# Annotated Edits to an Antibody Against an NTF2 Family Protein

The target is a nuclear transport factor 2 family protein from Actinomycetes.

Target sequence: MSIAPATDLEKLADRYVEAYNTGDYDSLQELLDENVRMRHFPRGVDNSGSRPAIQMMRDFTAILPDKGFSKRSLIKQVSPDSVVIRHVWGGTPLADVPGFGEKGKLIALELATFMTFAEGRLVDYQDFG

Starting antibody, heavy and light variable domains, each numbered sequentially: VH: EVQLVESGGGLVKPGGSLKLSCTASGFTLSNYIMSWVRQTPEKRLEWVAFIIPIGGITYYPDTVKGRFTISRDNAENTLYLQMSSLKSEDTAIYYCARGEDLYAEYWGLGTTLTVSS VL: DIQMTQSPSSLSASLGGRVTITCKASQDIRKKVAWYQHKPGKGPRLLIHYASRLEPGIPSRFSGSGSGRDYSFSISNLEPEDVATYYCLQYRILLSFGAGTKLELK

Every gain, loss or flat result below, like every structure, is a computed estimate and not a measurement.

## 1. Heavy Ile57→Leu

The way I see it, heavy Ile57→Leu is a predicted loss for binding, so the starting design remains the incumbent. Residue 57 sits in CDR-H2, where the isoleucine packs against target Ile63. The leucine still makes that contact, but its neighbors do worse: heavy Ile54 no longer reaches Ile63, and the heavy Tyr59 side chain loses its hydrogen bond to the backbone of target Ala62. Leucine is as greasy as isoleucine but branches differently, and that change of shape may be what unsettles the loop.

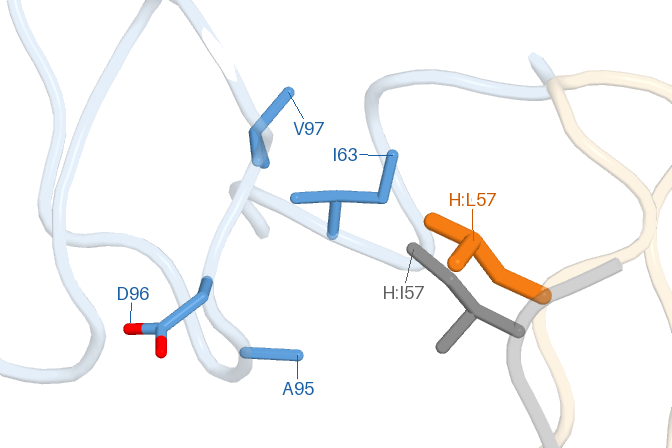
Heavy Ile57→Leu in close-up beside target Ile63, Ala95, Asp96 and Val97, with the old side chain gray, the new one orange and the target blue. Each close-up shows one of several predicted models, with close polar atoms joined by dashes; the description keeps to bonds found in a majority of the models.

## 2. Heavy Ile54→Leu with light Arg53→Met

With heavy Ile54→Leu and light Arg53→Met introduced together, the predicted affinity of the binder for the target falls sharply, and the incumbent stays. In CDR-H2, Ile54 packs on target Asp59, Phe60 and Ile63; Leu54 keeps the first two and loses Ile63. In CDR-L2, Arg53 forms salt bridges with target Asp24 and Asp26, whereas Met53 only rests against Asp26. Trading a positive charge for a neutral side chain beside two acids is a likely cause, though this step cannot separate the two edits.

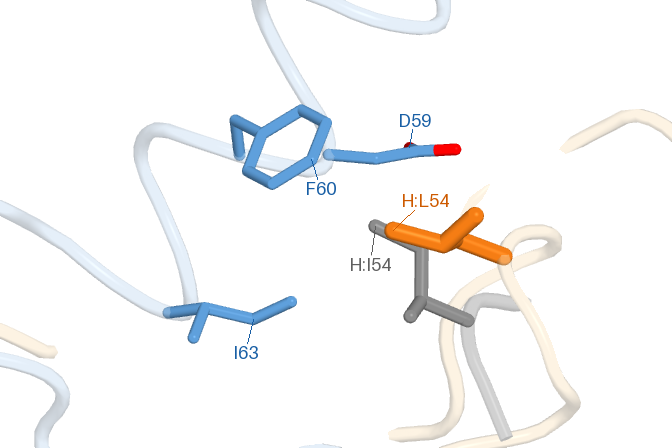
Heavy Ile54→Leu near target Asp59, Phe60 and Ile63.

## 3. Heavy Leu102→Tyr with light Lys32→Gln

Here is the binder carrying heavy Leu102→Tyr and light Lys32→Gln, which is predicted to fall far short of the incumbent, so neither edit is kept. Leu102, in CDR-H3, packs on target Ala62. Tyr102 keeps that contact, adds Thr61, and its side chain hydrogen-bonds to the backbone of Asp59. In CDR-L1, Lys32 packs on target Gly23, while the Gln32 side chain bonds to the backbone of Thr22. On paper both look like improvements. The cost appears in CDR-H2, where heavy Ile52 gives up Ala62 and Ile63 for Asp59, and Ile54 loses Ile63. Perhaps the bulkier tyrosine crowds this greasy patch, but with two edits that remains a guess.

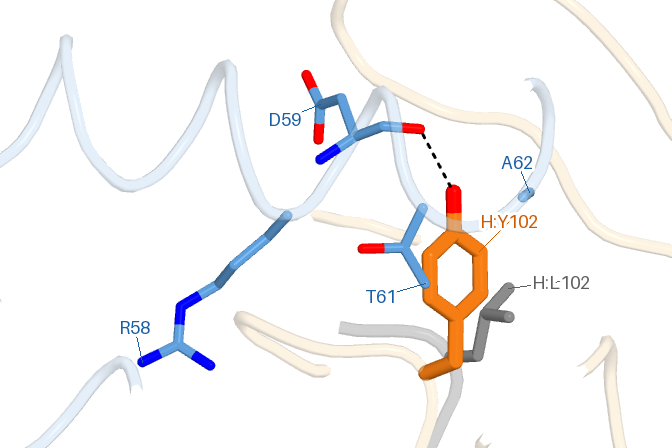
Heavy Leu102→Tyr near target Arg58, Asp59, Thr61 and Ala62.

## 4. Heavy Glu100→Asp

For this binder, heavy Glu100→Asp is predicted to be binding-neutral, and the incumbent is unchanged. Residue 100 lies in CDR-H3 and holds target Gln55 through a hydrogen bond from its own backbone. Aspartate makes the same bond. Since the backbone does the work and the negative charge is preserved, shortening the side chain probably has little to disturb.

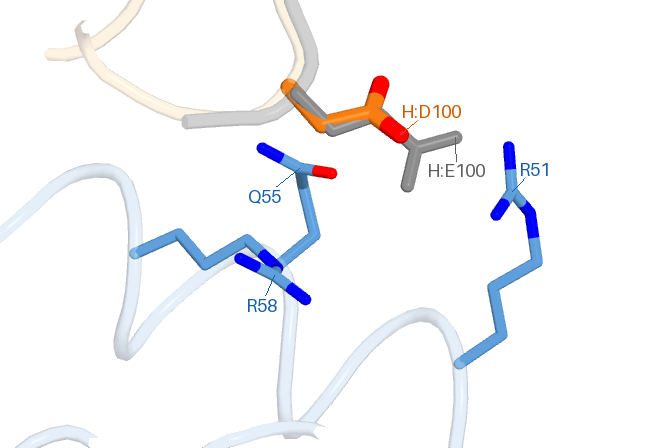
Heavy Glu100→Asp near target Arg51, Gln55 and Arg58.

## 5. Heavy Ile33→Phe

The short version for heavy Ile33→Phe: likely better binding. The edit is kept, and the design carrying Phe33 becomes the incumbent. Residue 33 is in CDR-H1. The isoleucine only grazes target Arg58 and Asp59, but the phenylalanine packs firmly on Arg58 and Ala62. There is a price: heavy Ile52 loses its contact with Ala62, and the heavy Tyr59 side chain loses its hydrogen bond to Ala62's backbone. The larger aromatic ring presumably covers enough extra surface to outweigh both.

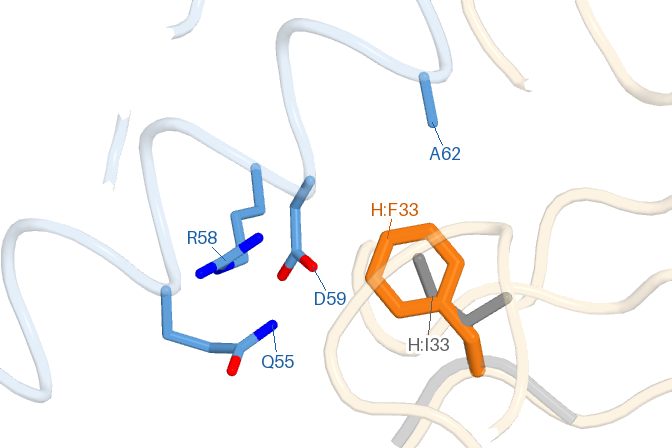
Heavy Ile33→Phe near target Gln55, Arg58, Asp59 and Ala62.

## 6. Heavy Glu100→Asp, on the new incumbent

The way I see it, heavy Glu100→Asp is again a predicted non-event for binding, this time with Phe33 in place. The incumbent keeps its glutamate. As before, the backbone of residue 100 bonds to target Gln55 whichever acid is present. The repeat is useful: changing the nearby CDR-H1 residue does not appear to make this position any more sensitive to side-chain length.

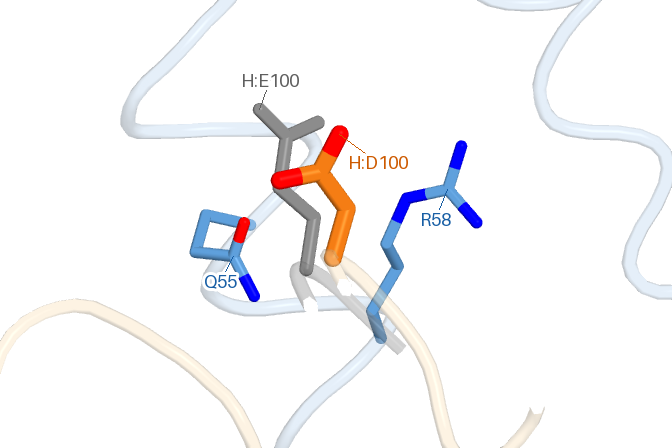
Heavy Glu100→Asp near target Gln55 and Arg58, in the design with heavy Phe33.

## 7. Heavy Pro53→Phe with light Lys32→Gly

With heavy Pro53→Phe and light Lys32→Gly introduced, the predicted affinity of the binder for the target falls, and both edits are dropped. Pro53, in CDR-H2, packs on target Asp59; Phe53 makes only slight contact there. Light Lys32 packs on Gly23, and Gly32, having no side chain, holds nothing consistently. Two light-chain arginine side chains pick up hydrogen bonds to the target's backbone, Arg30 at Pro65 and Arg92 at Thr22, but these evidently do not compensate. A big greasy ring gains little beside a charged aspartate, which may be part of the story; the pair leaves each edit's share unknown.

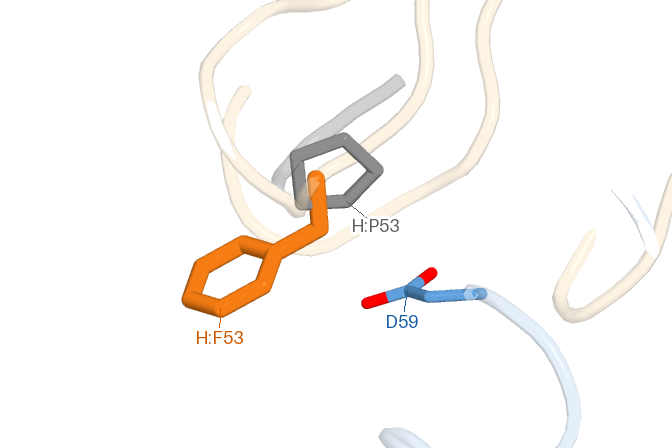
Heavy Pro53→Phe near target Asp59.

## 8. Light Arg53→Asn

Here is the binder carrying light Arg53→Asn alone, which is predicted to do far worse than the incumbent, so Arg53 stays. In CDR-L2, the arginine forms salt bridges with target Asp24 and Asp26 and packs on Asp26. Asn53 manages a hydrogen bond to Asp26, and nearby light Tyr50 gains a side-chain hydrogen bond to Thr22's backbone and packing on Gly23. None of that rescues the design. Because nothing else was edited, the loss belongs to this position, and the missing positive charge is the natural explanation. It also makes the arginine a stronger suspect in step 2.

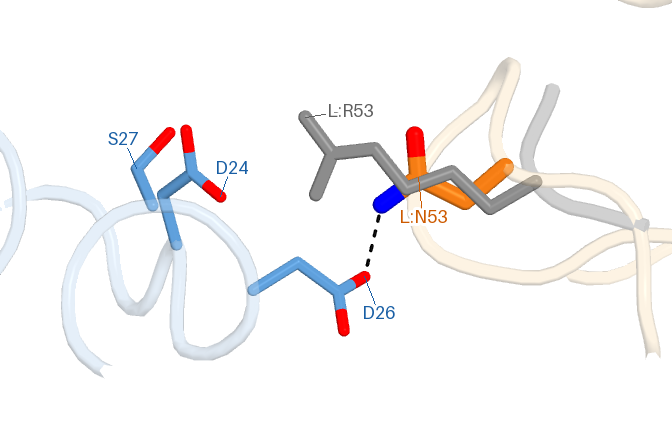
Light Arg53→Asn near target Asp24, Asp26 and Ser27.

## 9. Heavy Ile54→Val with light Ile93→Gly

For this binder, heavy Ile54→Val together with light Ile93→Gly is predicted to hinder binding badly, and the incumbent stands. Heavy Ile54 packs on target Asp59 and Phe60 from CDR-H2; light Ile93 packs on Pro65 from CDR-L3. For the edited version, the model cannot settle on where either new residue sits, so there are no new contacts to interpret. Both edits remove greasy bulk, the glycine most drastically, which would fit a weakened grip. Which edit matters more is open.

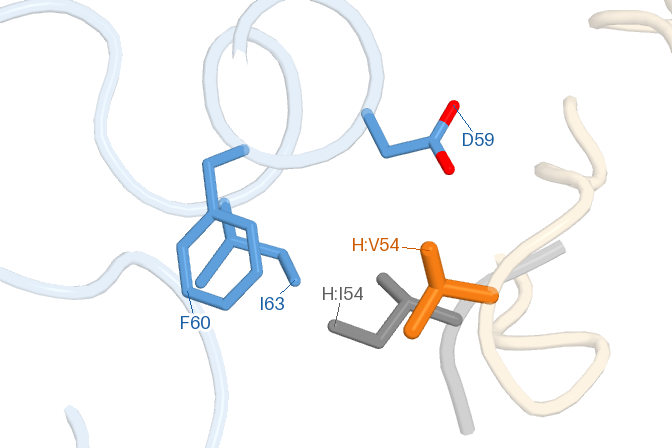
Heavy Ile54→Val near target Asp59, Phe60 and Ile63.

## 10. Heavy Pro53→Val with light Lys32→Asn

The short version for heavy Pro53→Val with light Lys32→Asn: likely better binding. Both edits are kept, giving a new incumbent. Pro53 packs on target Asp59; Val53 instead packs on Gln55 and hydrogen-bonds to Asp59 through its backbone. Light Lys32 packs on Gly23, while the Asn32 side chain bonds to Thr22's backbone. Around them, the backbone of heavy Ile54 also bonds to Asp59, and heavy Tyr59 regains its side-chain bond to Ala62's backbone and packs on that residue. Heavy Phe33 loses Ala62 and Ile54 loses Phe60. The added hydrogen bonds plausibly explain the gain, but credit belongs to the pair.

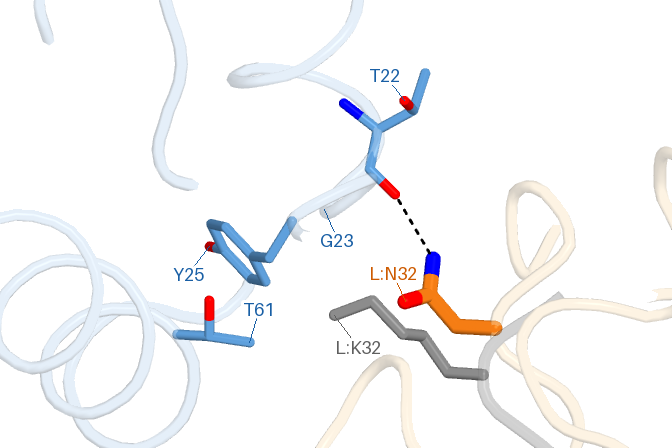
Light Lys32→Asn near target Thr22, Gly23, Tyr25 and Thr61.

## 11. Heavy Tyr59→Glu with heavy Glu100→Arg

The way I see it, heavy Tyr59→Glu with heavy Glu100→Arg is a predicted non-event for binding, and the incumbent is unchanged. In CDR-H2, Tyr59 packs on target Ala62 and its side chain bonds to that residue's backbone; Glu59 merely brushes Leu94. In CDR-H3, Glu100 lightly touches Arg51, Gln55 and Arg58, whereas Arg100 packs on Arg58 despite the matching positive charge. Heavy Phe33 recovers Ala62. Judged by contacts alone, a loss would seem more natural, and they do not explain the flat result.

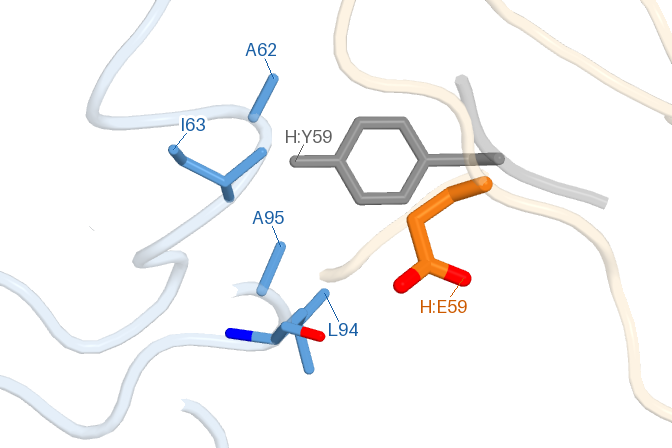
Heavy Tyr59→Glu near target Ala62, Ile63, Leu94 and Ala95.

## 12. Heavy Asp101→Leu with light His49→Ile

With heavy Asp101→Leu and light His49→Ile introduced, the predicted affinity of the binder for the target drops steeply, and neither edit is kept. Asp101, in CDR-H3, forms a salt bridge with target Arg58 and packs on it. Light His49, a framework residue, hydrogen-bonds to Asp26 and packs there. The model places neither replacement reliably. Both swap a polar side chain for a greasy one that cannot form those bonds, which probably hurts next to charged target residues, though the damage cannot be divided between them.

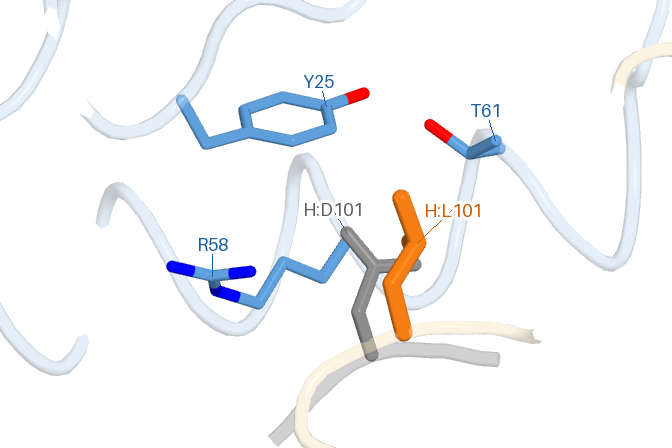
Heavy Asp101→Leu near target Tyr25, Arg58 and Thr61.

## 13. Heavy Phe33→Tyr with light Arg53→Thr

Here is the binder carrying heavy Phe33→Tyr and light Arg53→Thr, which is predicted to trail the incumbent by a wide margin; both edits are rejected. Tyr33 still packs on target Arg58 and Asp59, and its side chain adds hydrogen bonds to both backbones and to the Asp59 side chain. Meanwhile Thr53 barely grazes Asp26, and the salt bridges to Asp24 and Asp26 vanish. Elsewhere, heavy Val53 loses its backbone bond to Asp59, and Tyr59 its packing on Ala62. Losing the light-chain charge is the likelier culprit, given step 8. The tyrosine's own effect stays hidden.

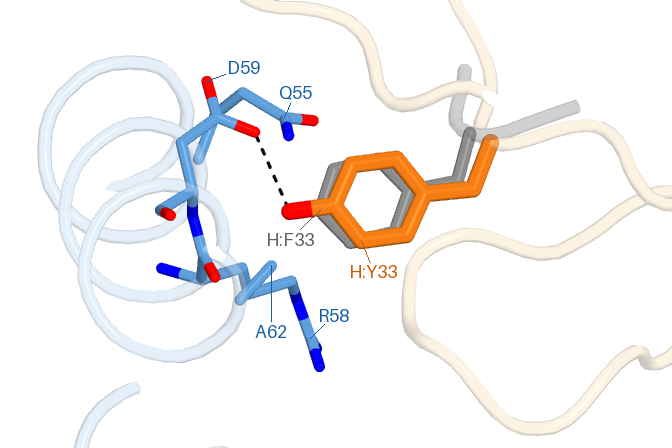
Heavy Phe33→Tyr near target Gln55, Arg58, Asp59 and Ala62.

## 14. Heavy Tyr59→Phe with light Ile93→Val

For this binder, heavy Tyr59→Phe with light Ile93→Val is predicted to help binding, and the pair enters the incumbent. Tyr59 packs on target Ala62 and bonds to its backbone. Phe59 gives up the bond but packs on both Ala62 and Ile63, and heavy Phe50 now joins in against Ala62. On the light chain, Val93 keeps the isoleucine's contact with Pro65. A fully nonpolar ring may simply suit this greasy patch better, but the gain is shared between two edits.

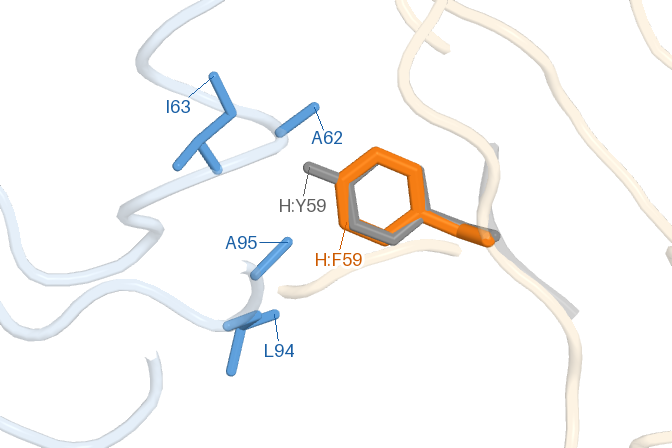
Heavy Tyr59→Phe near target Ala62, Ile63, Leu94 and Ala95.

## 15. Heavy Phe59→Gly

The short version for heavy Phe59→Gly: likely worse binding. The incumbent keeps Phe59. The phenylalanine packs on target Ala62 and Ile63; glycine has no side chain to do so and forms no lasting contact. The light Arg92 side chain gains a hydrogen bond to Pro65's backbone, without making up the difference. This edit stands alone, so the loss can be assigned to residue 59, most likely to its missing ring.

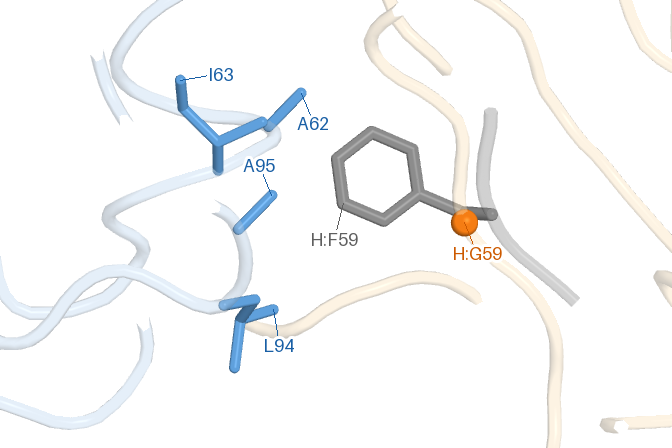
Heavy Phe59→Gly near target Ala62, Ile63, Leu94 and Ala95.

## 16. Light Tyr50→Phe with light Val93→Leu

The way I see it, light Tyr50→Phe with light Val93→Leu is a predicted non-event for binding, and the incumbent stays as it is. In CDR-L2, Tyr50 hydrogen-bonds to target Thr22 and packs on Asp24; Phe50 retains only the packing. In CDR-L3, Leu93 packs on Pro65 just as Val93 does. The tyrosine's hydrogen bond may therefore contribute little, unless the leucine quietly offsets its loss.

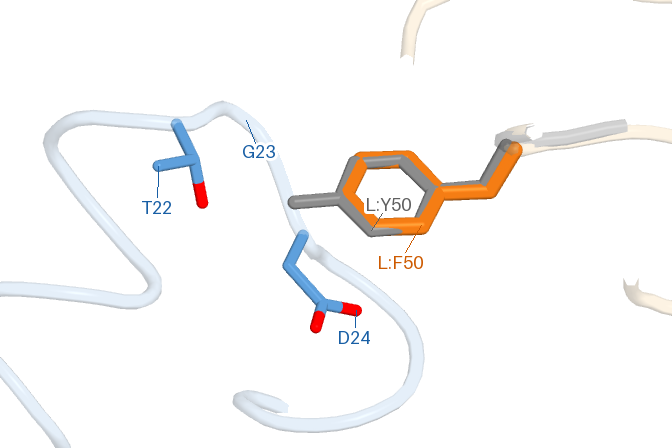
Light Tyr50→Phe near target Thr22, Gly23 and Asp24.

## 17. Light Arg92→Ser with light Val93→Glu

With light Arg92→Ser and light Val93→Glu introduced, the predicted affinity of the binder for the target holds steady, and the incumbent is retained. The Arg92 side chain bonds to the backbone of target Asn21; Ser92 only skims Pro65. Glu93 still packs on Pro65, as valine does. Light Arg30 gains a side-chain bond to Pro65's backbone and heavy Ile54 gains Phe60, while heavy Phe50 and Phe59 lose Ala62. These exchanges may roughly cancel.

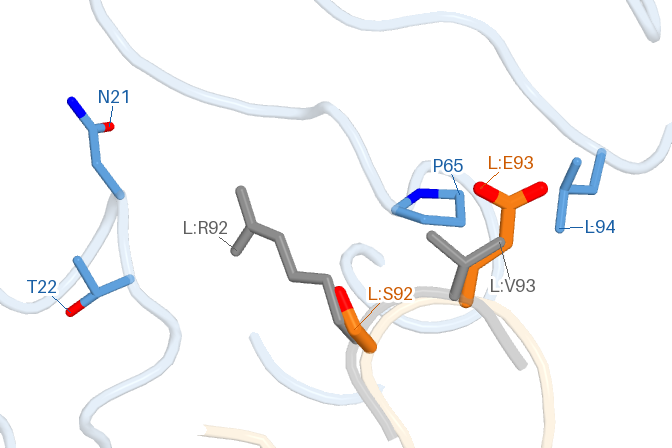
Light Arg92→Ser and Val93→Glu near target Asn21, Thr22, Pro65 and Leu94.

## The best design

The overall best is the incumbent set in step 14. It differs from the start by heavy Ile33→Phe, Pro53→Val and Tyr59→Phe, and light Lys32→Asn and Ile93→Val. It is predicted to bind far better than the starting design, with a confidently modelled interface.

Final antibody, heavy and light variable domains: VH: EVQLVESGGGLVKPGGSLKLSCTASGFTLSNYFMSWVRQTPEKRLEWVAFIIVIGGITFYPDTVKGRFTISRDNAENTLYLQMSSLKSEDTAIYYCARGEDLYAEYWGLGTTLTVSS VL: DIQMTQSPSSLSASLGGRVTITCKASQDIRKNVAWYQHKPGKGPRLLIHYASRLEPGIPSRFSGSGSGRDYSFSISNLEPEDVATYYCLQYRVLLSFGAGTKLELK

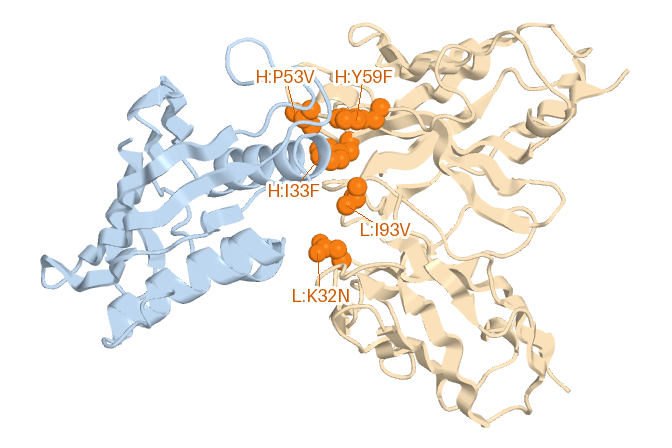
The whole final complex, with the target pale blue, the binder pale orange and the side chains that differ from the start as orange spheres.

## What this target wants from a binder

The predictions favor a binder that treats the target as two neighboring surfaces.

The heavy chain faces a greasy patch around target Ala62 and Ile63, bordered by Arg58 and Asp59. Here the predictions favor an aromatic residue at heavy 33, where phenylalanine beats isoleucine, and phenylalanine at 59, where glycine loses, although glutamate passed without penalty in a paired edit. Isoleucine is the safe choice at 57. It is probably also safe at 54, and leucine at 102, but those alternatives were tried only in pairs. Valine at 53 looks favorable and phenylalanine does not, with the same caveat. Asp101 is worth keeping opposite Arg58, while position 100 looks forgiving.

The light chain faces acidic Asp24 and Asp26. Arg53 is the clearest requirement: methionine, asparagine and threonine all came with large predicted losses, and asparagine did so alone. His49, which bonds to Asp26, is best left in place. At 32, asparagine appears in a winning pair, glutamine and glycine in losing ones. Position 93 seems to accept several side chains that can rest on Pro65, but glycine there is a risk.

Above all, avoid removing charge opposite the target's charged residues or stripping bulk from the greasy patch. A new hydrogen bond does not guarantee a better prediction.